Substitutions in an antibody Fv against the putative mRNA interferase YoeB

The starting design is an antibody Fv modelled against YoeB, a putative mRNA interferase from Bacteroidota.

Target sequence, which may be one domain of the protein: MEIEFSDQALKDLKYWKKTRNLKTQRRISDLLIAITASPFEGVGNPEKLKHQLTGYWSRKITKEHRIVYLPMIEKNTIIVISLRFHYS

Starting design: VH: EVQLLESGGGLVQPGGSLRLTCATSGFTFSTAYLSWVRQAPGKGLEWVSSYNGFDDSTYYADSVKGRFTISRDNSKSTLSLHMNSLRAEDSALYFCAKPLLTLLDLLLFTSWGQGTLVTVSS VL: DIQMTQSPSTLSASVGDRVTITCRASQSISKYVAWYQQKPGKAPKLLIYTASYLQSGVPSRFSGSGSGTEFTLTISSLQPDDFATYYCQHFINLPTTFGQGTKVEIK

The predicted pose of the binder on its target:
């Protein structure tokens, strides 16, 4: 599957790169790879989101941060929405 | 869909120069990480150069450093490889390739062009 | 720099055979290995990544395993479409390097 990033996701990637926190950057990279391999299961506590985020999924980066993404299976594409903060 | 189309290959004499171009579509080009990978006739794959669109960093294999320059044109969504002081060992099929990720220089190539042939011969 | 060494260089096999190709890294690359298939005149095609993940559209007869310095690509039952050259690649850092290739030929 291919990965596309929203404008917010691109800003979040820039944030992570600028922090130079290599452990977290590696975790994010591993999670993104796992998402493309299996969008609905695997590492990072995949969670189907509800309400206004129905259809979206999340993976845990850290206690404070999540990857929020939209699997578009028919287009063979994952859209990453954000990579910062916990969605409340 | 991701598309990569190389052009600019040809026959050139040793010491000559050549410019390769990769036309791209189907992804956000401005932050893309893009690479050149080459394959000499009957030989394996060799990474040549990469452009990280996130911070405009450029990287080169030792075998081409100082002779090749990677660049891009955001307005045309094209990647270029300017090759100078060409040698016989630079003869190869040159592929443009796109990795899955832009983080940590993890070059897992998910998309490849068909390649453009460079022949350096007297 | 990290060298990737494949074995064997050439492998003769028949349709239906189980094929195993090995790749050794000169130092630990954790699980950051990819496997590519290449047919003459064509671009490489990604098969397996991160040691064991199967790329979308690749038949389930392909599998990968390994961690650290030793990795394998397995084709459980060789098919006519599988006669090709196979490359391993580490993608843990720059420079990324490929194995020298394994040509799988029909017996």
């Amino acid at each position: 599957m291919e990965i596309e990033f929203s404008d917010q996701a691109l800003k979040d990637l820039k944030y992570w790169k600028k922090t130079r926190n290599l452990k977290t950057q590696r975790r994010i990279s591993d999670l993104l790879i796992a998402i493309t391999a299996s969008p609905f299961e695997g590492v990072g506590n995949p969670e189907k989101l509800k309400h206004q985020l129905t259809g979206y999924w999340s993976r845990k980066i850290t206690k404070e941060h999540r990857i929020v993404y939209l699997p578009m299976i028919e287009k063979n594409t994952i859209i990453v929405i954000s990579l910062r903060f916990h969605y409340s | 869909e991701v598309q990569l189309l190389e052009s600019g290959g040809g026959l050139v004499q040793p010491g000559g120069s050549l410019r390769l171009t990769c036309a791209t579509s189907g992804f956000t080009f401005s932050t893309a990480y893009l690479s050149w990978v080459r394959q000499a006739p009957g030989k394996g794959l060799e990474w040549v150069s990469s452009y990280n669109g996130f911070d405009d960093s450029t990287y080169y294999a030792d075998s081409v450093k100082g002779r090749f320059t990677i660049s891009r044109d955001n307005s045309k969504s094209t990647l270029s490889l300017h090759m100078n002081s060409l040698r016989a060992e630079d003869s190869a099929l040159y592929f443009c390739a796109k990795p899955l990720l832009t983080l940590l220089d993890l070059l897992l190539f998910t998309s490849w062009g068909q390649g453009t042939l460079v022949t350096v011969s007297s | 720099d990290i060298q990737m060494t494949q074995s064997p260089s050439t492998l003769s096999a028949s349709v239906g055979d189980r094929v195993t190709i090995t790749c050794r890294a000169s130092q630990s690359i954790s699980k950051y290995v990819a496997w590519y298939q290449q047919k003459p005149g064509k671009a490489p095609k990604l098969l397996i990544y991160t040691a064991s993940y199967l790329q979308s559209g690749v038949p389930s007869r392909f599998s990968g395993s390994g961690s650290g310095t030793e990795f394998t690509l397995t084709i459980s039952s060789l098919q006519p479409d599988d006669f090709a050259t196979y490359y391993c690649q580490h993608f843990i850092n720059l420079p990324t390097t490929f194995g020298q290739g394994t040509k799988v030929e029909i017996k």

All structures here are computed, and each change in binding comes from a model's assessment of the predicted interface, with nothing measured. H: and L: mark the antibody's heavy and light chains, and residues without a prefix belong to the target. Numbering runs sequentially along each chain.

The Fv sits on a mostly helical surface, with a run of CDR-H3 leucines at the centre. H:Leu100 rests on Ile3, Ile33 and Thr36, and H:Leu101 on Ser29, Leu32 and Ile33. H:Leu103 reaches Leu13, Gln25 and Ile28, while H:Leu104 lies against Gln25 and Arg26. From CDR-H2, H:Phe54 covers Leu13 and Lys14, and H:Asp55 forms a salt bridge with Lys17. In the light chain, L:Tyr32 hydrogen-bonds to Asp30, and L:Tyr49 and L:Tyr53 lie over Ile33 and Ala37. At the edges, H:Val2 touches Glu2 and L:Ser56 hydrogen-bonds to Asn76. Each trial is made on the working design, the best so far, and is compared with it.

1. L:V33L, in CDR-L1, leaves predicted affinity about the same. Neither valine nor leucine has a steady contact with the target, and the slightly larger hydrophobic side chain appears to be tolerated. The starting design remains the working design.

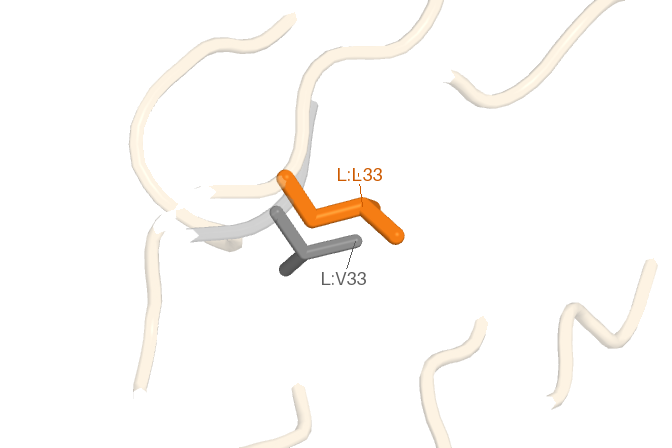
Close-up of L:V33L, with the old side chain gray and the new one orange; target residues are blue in these views, but none is near enough to appear here. Here and below, any dashes link polar atoms that lie close in one sampled model; the text counts only contacts that most of the models share.

2. With H:T58K in CDR-H2, computed binding holds roughly level. The threonine does not engage the target, and the longer, positively charged lysine finds no partner there either. The substitution is set aside.

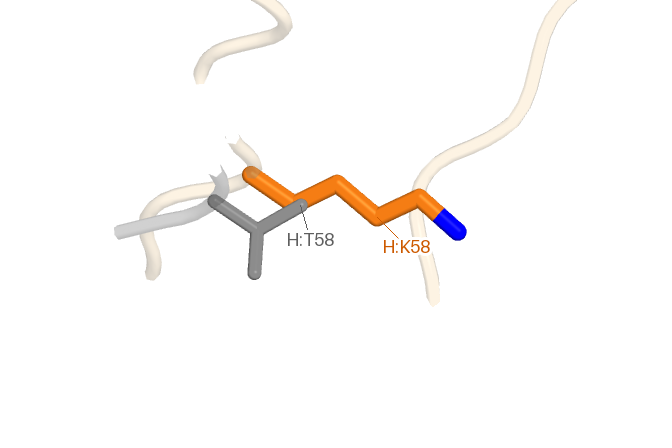
Close-up of H:T58K, with no target residue close enough to draw.

3. H:L107V in CDR-H3 and L:N93S in CDR-L3 together lower predicted affinity. Both shorten a side chain that has no steady hold on the target before or after, so the contacts do not explain the loss. An effect on loop shape is possible, but this trial cannot assign it to either substitution. Neither is kept.

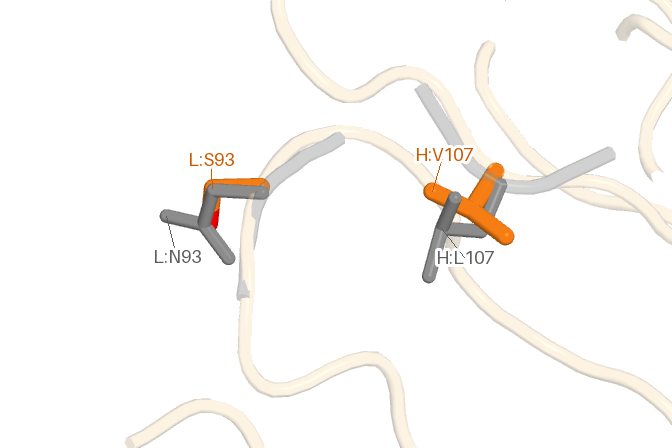
Close-up of H:L107V and L:N93S, with no target residue in range.

4. When H:S111A in CDR-H3 is paired with L:Y32W in CDR-L1, computed binding goes down sharply. L:Tyr32 lies against Arg26 and hydrogen-bonds to Asp30. Tryptophan gives up both interactions and leans on Asp30 and Ile33 instead, while H:Leu100 loses Ile33. The alanine also drops the serine's faint contact with Glu2. Removing a hydroxyl partner from a carboxylate and crowding Ile33 are plausible costs, though neither substitution is isolated. The pair is discarded.

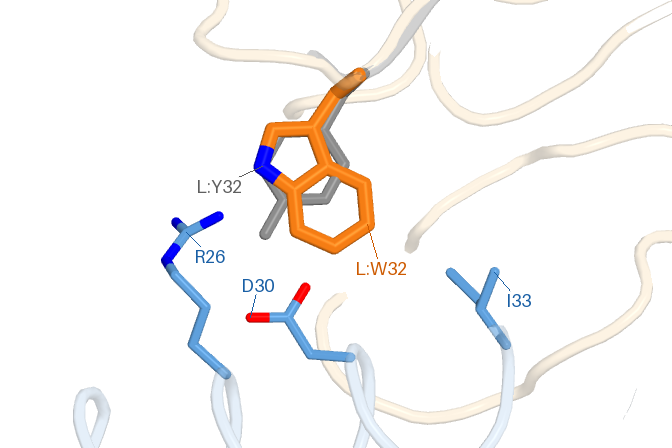
Close-up of L:Y32W with target Arg26, Asp30 and Ile33.

5. Predicted affinity is lower with H:L100V. Leucine at this CDR-H3 position spans Ile3, Ile33 and Thr36, whereas valine, a carbon shorter, retains only Thr36. L:Tyr53 also comes away from Ile33, Ala34 and Ala37, although H:Leu103 gains a backbone hydrogen bond to Lys17. The hydrophobic patch between the target's strand and helix seems to need leucine's reach, and the leucine stays.

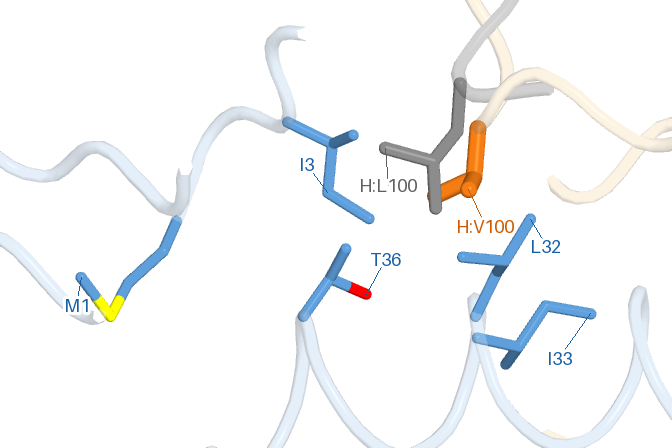
Close-up of H:L100V with target Met1, Ile3, Leu32, Ile33 and Thr36.

6. Combining H:L101Y in CDR-H3 with L:V33L brings computed binding down. The tyrosine keeps Ser29 and Leu32 but trades Ile33 for Phe5, and L:Tyr53 loses Ala34. L:Leu33 again stays clear of the target. Because L:V33L alone made little difference, the tyrosine is the likelier cause, perhaps because a rigid ring with a polar tip fits this largely nonpolar spot less well than leucine. The working design is unchanged.

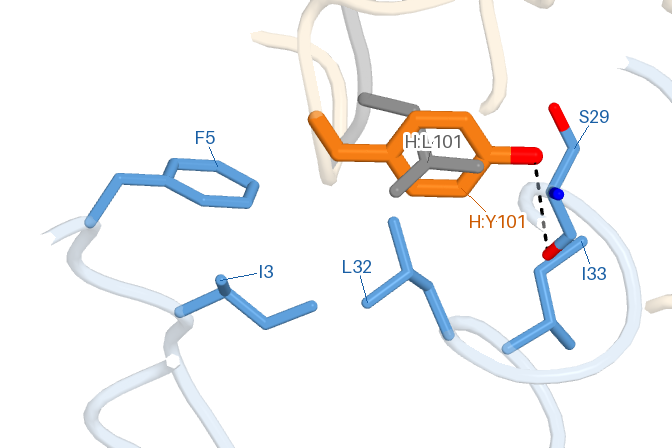
Close-up of H:L101Y with target Ile3, Phe5, Ser29, Leu32 and Ile33.

7. H:T58K is paired with H:D105N in CDR-H3, and computed binding goes up. Neither position has a steady target contact in either form, but H:Thr110 and H:Ser111 now hydrogen-bond to Glu2. Since H:T58K alone was neutral, the gain may come from H:D105N, which removes a negative charge while keeping the side chain's shape and could let the loop settle differently. The asparagine is not tested alone, so this remains an inference. Both substitutions enter the working design.

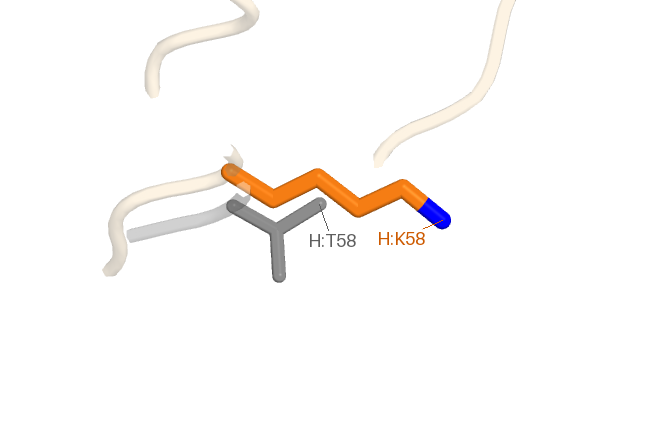
Close-up of H:T58K, which has no target residue near enough to show.

8. L:Y53F in CDR-L2 and L:F91P in CDR-L3 make predicted affinity much lower. Beforehand, L:Tyr53 covers Ile33, Ala34 and Ala37, and L:Phe91 just grazes Ile33. The variant cannot be placed on the target with confidence, so its contacts are unknown. Phenylalanine removes only a hydroxyl, while proline removes an aromatic ring and restricts the backbone, making it the more drastic change chemically. Either could contribute, and both are dropped.

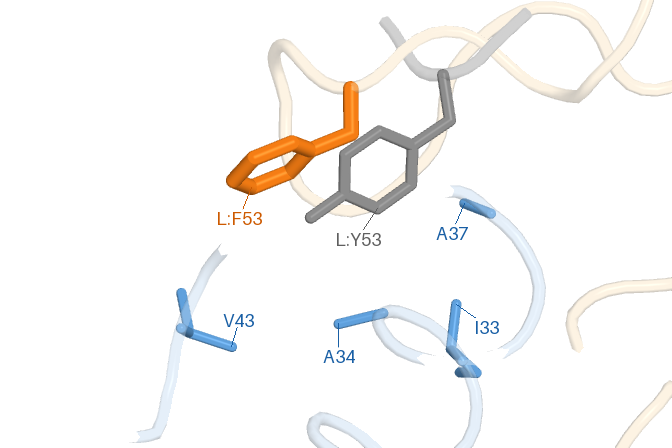
Close-up of L:Y53F with target Ile33, Ala34, Ala37 and Val43.

9. Predicted affinity is higher after H:T31W in CDR-H1 and L:I29V in CDR-L1. H:Thr31 already touches Leu10, and tryptophan meets the same residue with a much broader nonpolar face. Light-chain position 29 has no steady target contact as isoleucine or valine. Better burial of Leu10 is a reasonable explanation, though the two effects cannot be separated. Both substitutions are carried forward.

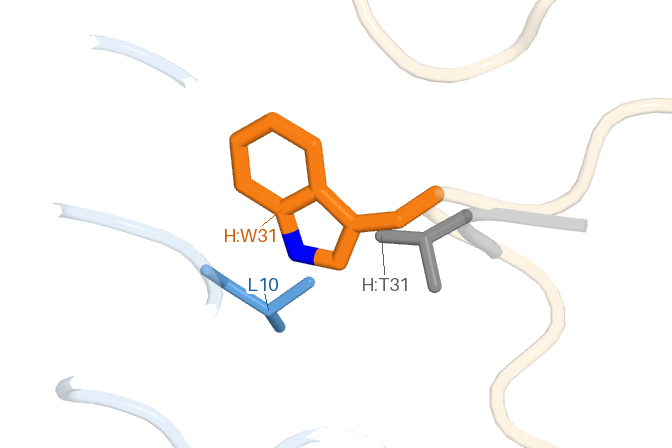
Close-up of H:T31W with target Leu10.

10. H:L107V, now on its own, makes computed binding go down. The position still has no steady target contact, yet H:Leu100 loses Glu2 and Ile3 and H:Asp55 leaves Lys17, while H:Phe54 picks up Leu10. This suggests that H:Leu107 helps hold CDR-H3 in shape, and the same effect may account for the loss in trial 3. Leucine is retained.

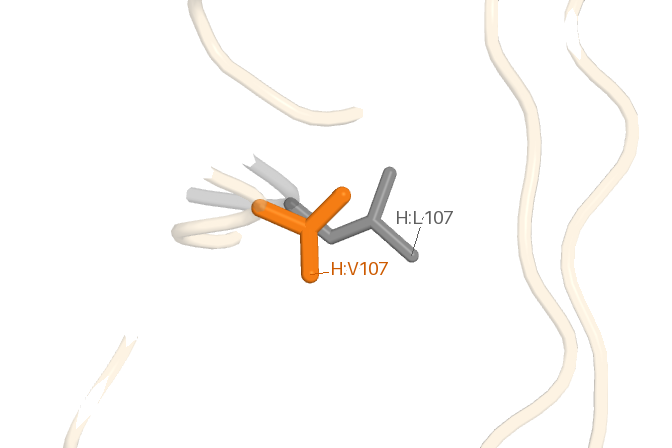
Close-up of H:L107V, with no target residue nearby.

11. H:P99V, near the base of CDR-H3, gives higher predicted affinity. Neither residue makes a steady target contact, but the interface around them shifts. H:Trp31 adds Glu4 and Phe5, and H:Thr28 gains a backbone hydrogen bond to Glu4. Meanwhile H:Asp55 loses Lys17, H:Leu100 loses Glu2 and H:Leu101 loses Ser29. Lifting proline's backbone constraint may allow the heavy chain to sit closer to the target's N-terminal strand. The valine joins the working design.

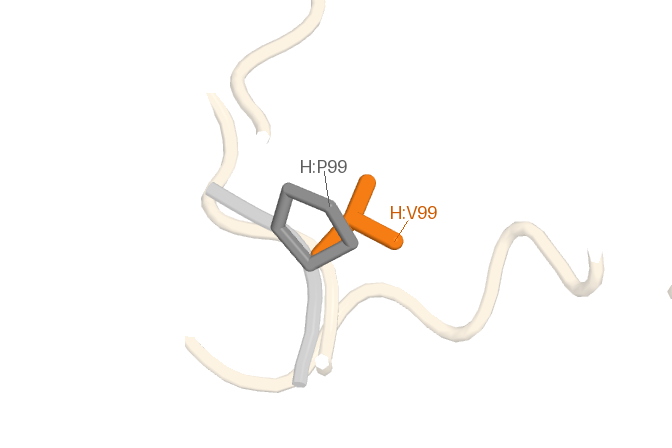
Close-up of H:P99V, with no target residue within drawing distance.

12. Computed binding barely moves with H:L104I in CDR-H3. Leucine lies against Arg26 and Ser29. Isoleucine keeps both, adds Gln25 and makes a backbone hydrogen bond with Ser29. The site seems to accept either isomer, and the added contacts bring no clear advantage, so leucine stays.

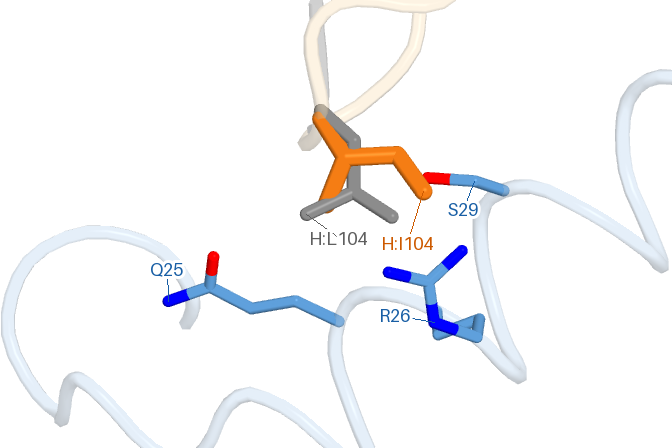
Close-up of H:L104I with target Gln25, Arg26 and Ser29.

13. H:F54P, in CDR-H2, lowers predicted affinity. The phenylalanine ring covers Leu10, Leu13 and Lys14, and proline holds none of them. CDR-H3 also rearranges: H:Leu101 moves from Phe5 to Ser29, Leu32 and Ile33, H:Thr102 loses Ser29, and H:Leu103 loses Trp16. Uncovering the hydrophobic face of this helix probably explains the drop, and proline may also distort the loop. Phenylalanine is kept.

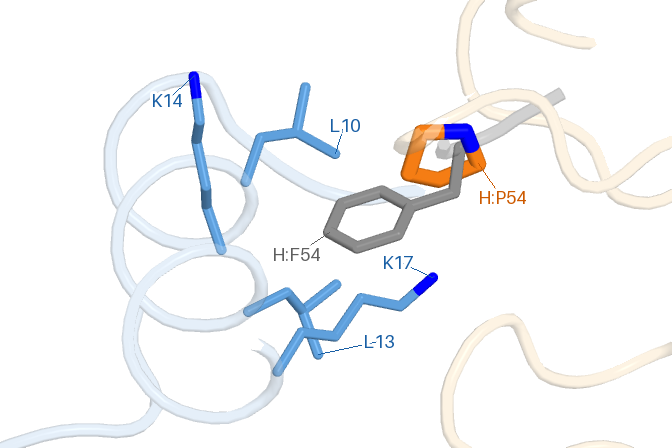
Close-up of H:F54P with target Leu10, Leu13, Lys14 and Lys17.

14. With H:W31M and L:Y53W together, computed binding goes down. Methionine keeps Leu10 but lacks tryptophan's contacts with Glu4 and Phe5. The new L:Trp53 covers Ile33, Ala34 and Ala37, just as tyrosine does. Elsewhere H:Thr102 gains Ile33 and H:Leu103 loses Trp16. The narrower side chain at heavy-chain position 31 offers the more visible explanation, but a cost from the bulkier light-chain ring cannot be excluded. Neither is adopted.

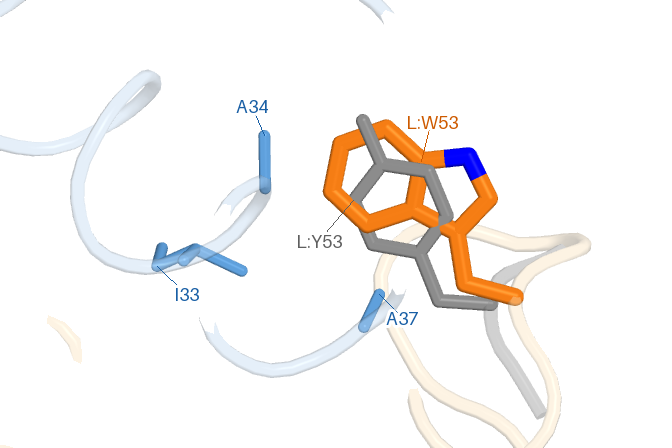
Close-up of L:Y53W with target Ile33, Ala34 and Ala37.

15. H:L104F and H:S111N, both in CDR-H3, leave predicted affinity far lower. Phenylalanine keeps Arg26 but exchanges Ser29 for Leu22 and Gln25. Asparagine, like serine, only brushes Glu2. The loop's contacts shift as in trial 13, with H:Leu101 leaving Phe5, H:Thr102 leaving Ser29 and H:Leu103 leaving Trp16. A ring may be too bulky here, although the asparagine could also disturb the loop's base. The working design stands.

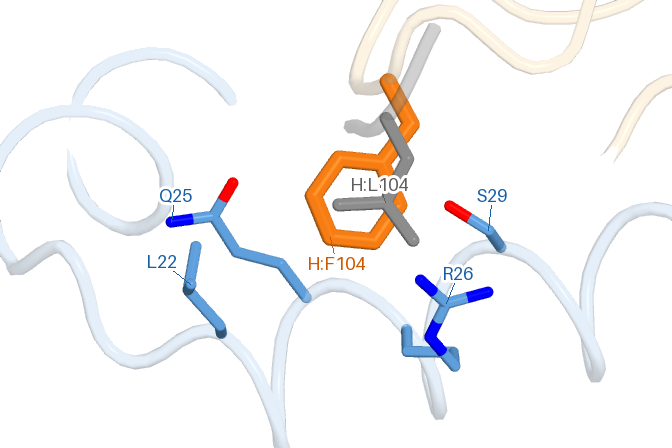
Close-up of H:L104F with target Leu22, Gln25, Arg26 and Ser29.

16. Computed binding goes down for H:T28M in CDR-H1 combined with H:L104V. H:Thr28 hydrogen-bonds to Glu4 through both side chain and backbone, whereas methionine has no hydroxyl and hardly reaches it. Valine touches Gln25 and makes a backbone hydrogen bond with Ser29, but loses Arg26, which L:Tyr32 now leans on. The lost bonds to Glu4, the shorter reach at position 104, or both could be responsible. The pair is not kept.

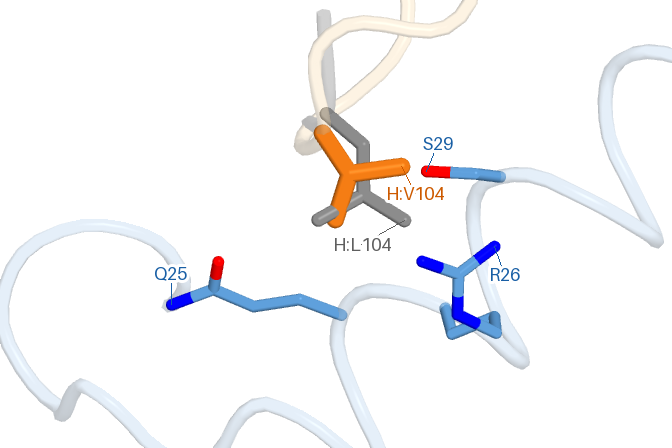
Close-up of H:L104V with target Gln25, Arg26 and Ser29.

17. H:L103S, in CDR-H3, leaves predicted affinity essentially level. Leucine contacts Leu13, Trp16, Lys17, Gln25 and Ile28, with backbone hydrogen bonds to Lys17 and Ser29, while serine offers only a hydrogen bond to Ser29. Its neighbours adjust: H:Leu101 trades Phe5 for Ser29 and Leu32, H:Leu100 trades Ile33 for Glu2, and H:Thr102 loses Ser29. These shifts may compensate, but the contacts do not clearly explain why so much packing is dispensable. With no gain, leucine remains.

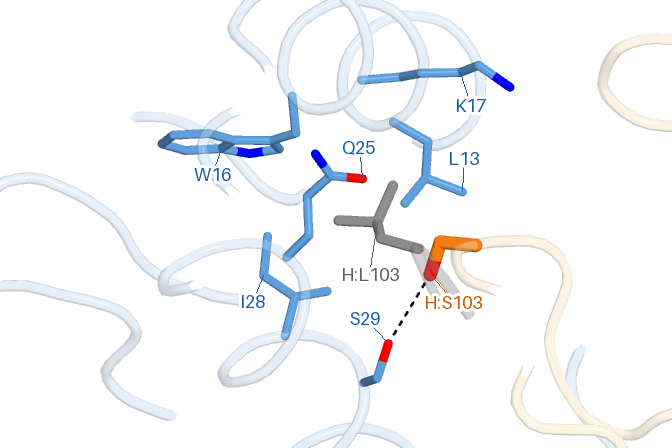
Close-up of H:L103S with target Leu13, Trp16, Lys17, Gln25, Ile28 and Ser29.

The best design overall is the one reached in trial 11, carrying H:T31W, H:T58K, H:P99V, H:D105N and L:I29V. Its predicted affinity is far higher than that of the starting design, and its interface is modelled with confidence.

Final design: VH: EVQLLESGGGLVQPGGSLRLTCATSGFTFSWAYLSWVRQAPGKGLEWVSSYNGFDDSKYYADSVKGRFTISRDNSKSTLSLHMNSLRAEDSALYFCAKVLLTLLNLLLFTSWGQGTLVTVSS VL: DIQMTQSPSTLSASVGDRVTITCRASQSVSKYVAWYQQKPGKAPKLLIYTASYLQSGVPSRFSGSGSGTEFTLTISSLQPDDFATYYCQHFINLPTTFGQGTKVEIK

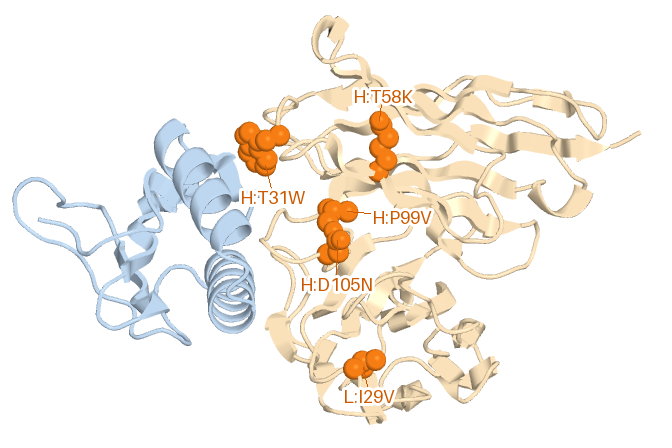
The whole final complex, with the target pale blue, the binder pale orange and the side chains that differ from the start as orange spheres.

The predictions favor a binder that covers the target's hydrophobic helix faces and reaches its N-terminal strand. Single substitutions support a leucine-length side chain at H:100, against Ile3 and Ile33, and an aromatic ring at H:54, over Leu10, Leu13 and Lys14. Paired substitutions suggest, less firmly, tryptophan at H:31 across Glu4, Phe5 and Leu10, and leucine at H:101. Leucine or isoleucine suits H:104 beside Arg26, while H:103 accepts serine despite leucine's extensive contacts.

Around this core, the final model gives the target's acidic residues polar partners: H:Lys98 for Glu2, H:Thr28 for Glu4, and L:Lys31 and L:Tyr32 for Asp30. L:Tyr49 and L:Tyr53 cover Ile33 and Ala37. Away from direct contact, the predictions favor valine over proline at H:99, leucine at H:107 and probably asparagine at H:105.

The changes to avoid, by these predictions, are shortening H:Leu100 or H:Leu107 to valine and replacing H:Phe54 with proline. Larger rings at H:101, H:104 or L:32, proline at L:91 and methionine at H:28 or H:31 also call for caution, though each is seen only alongside another substitution.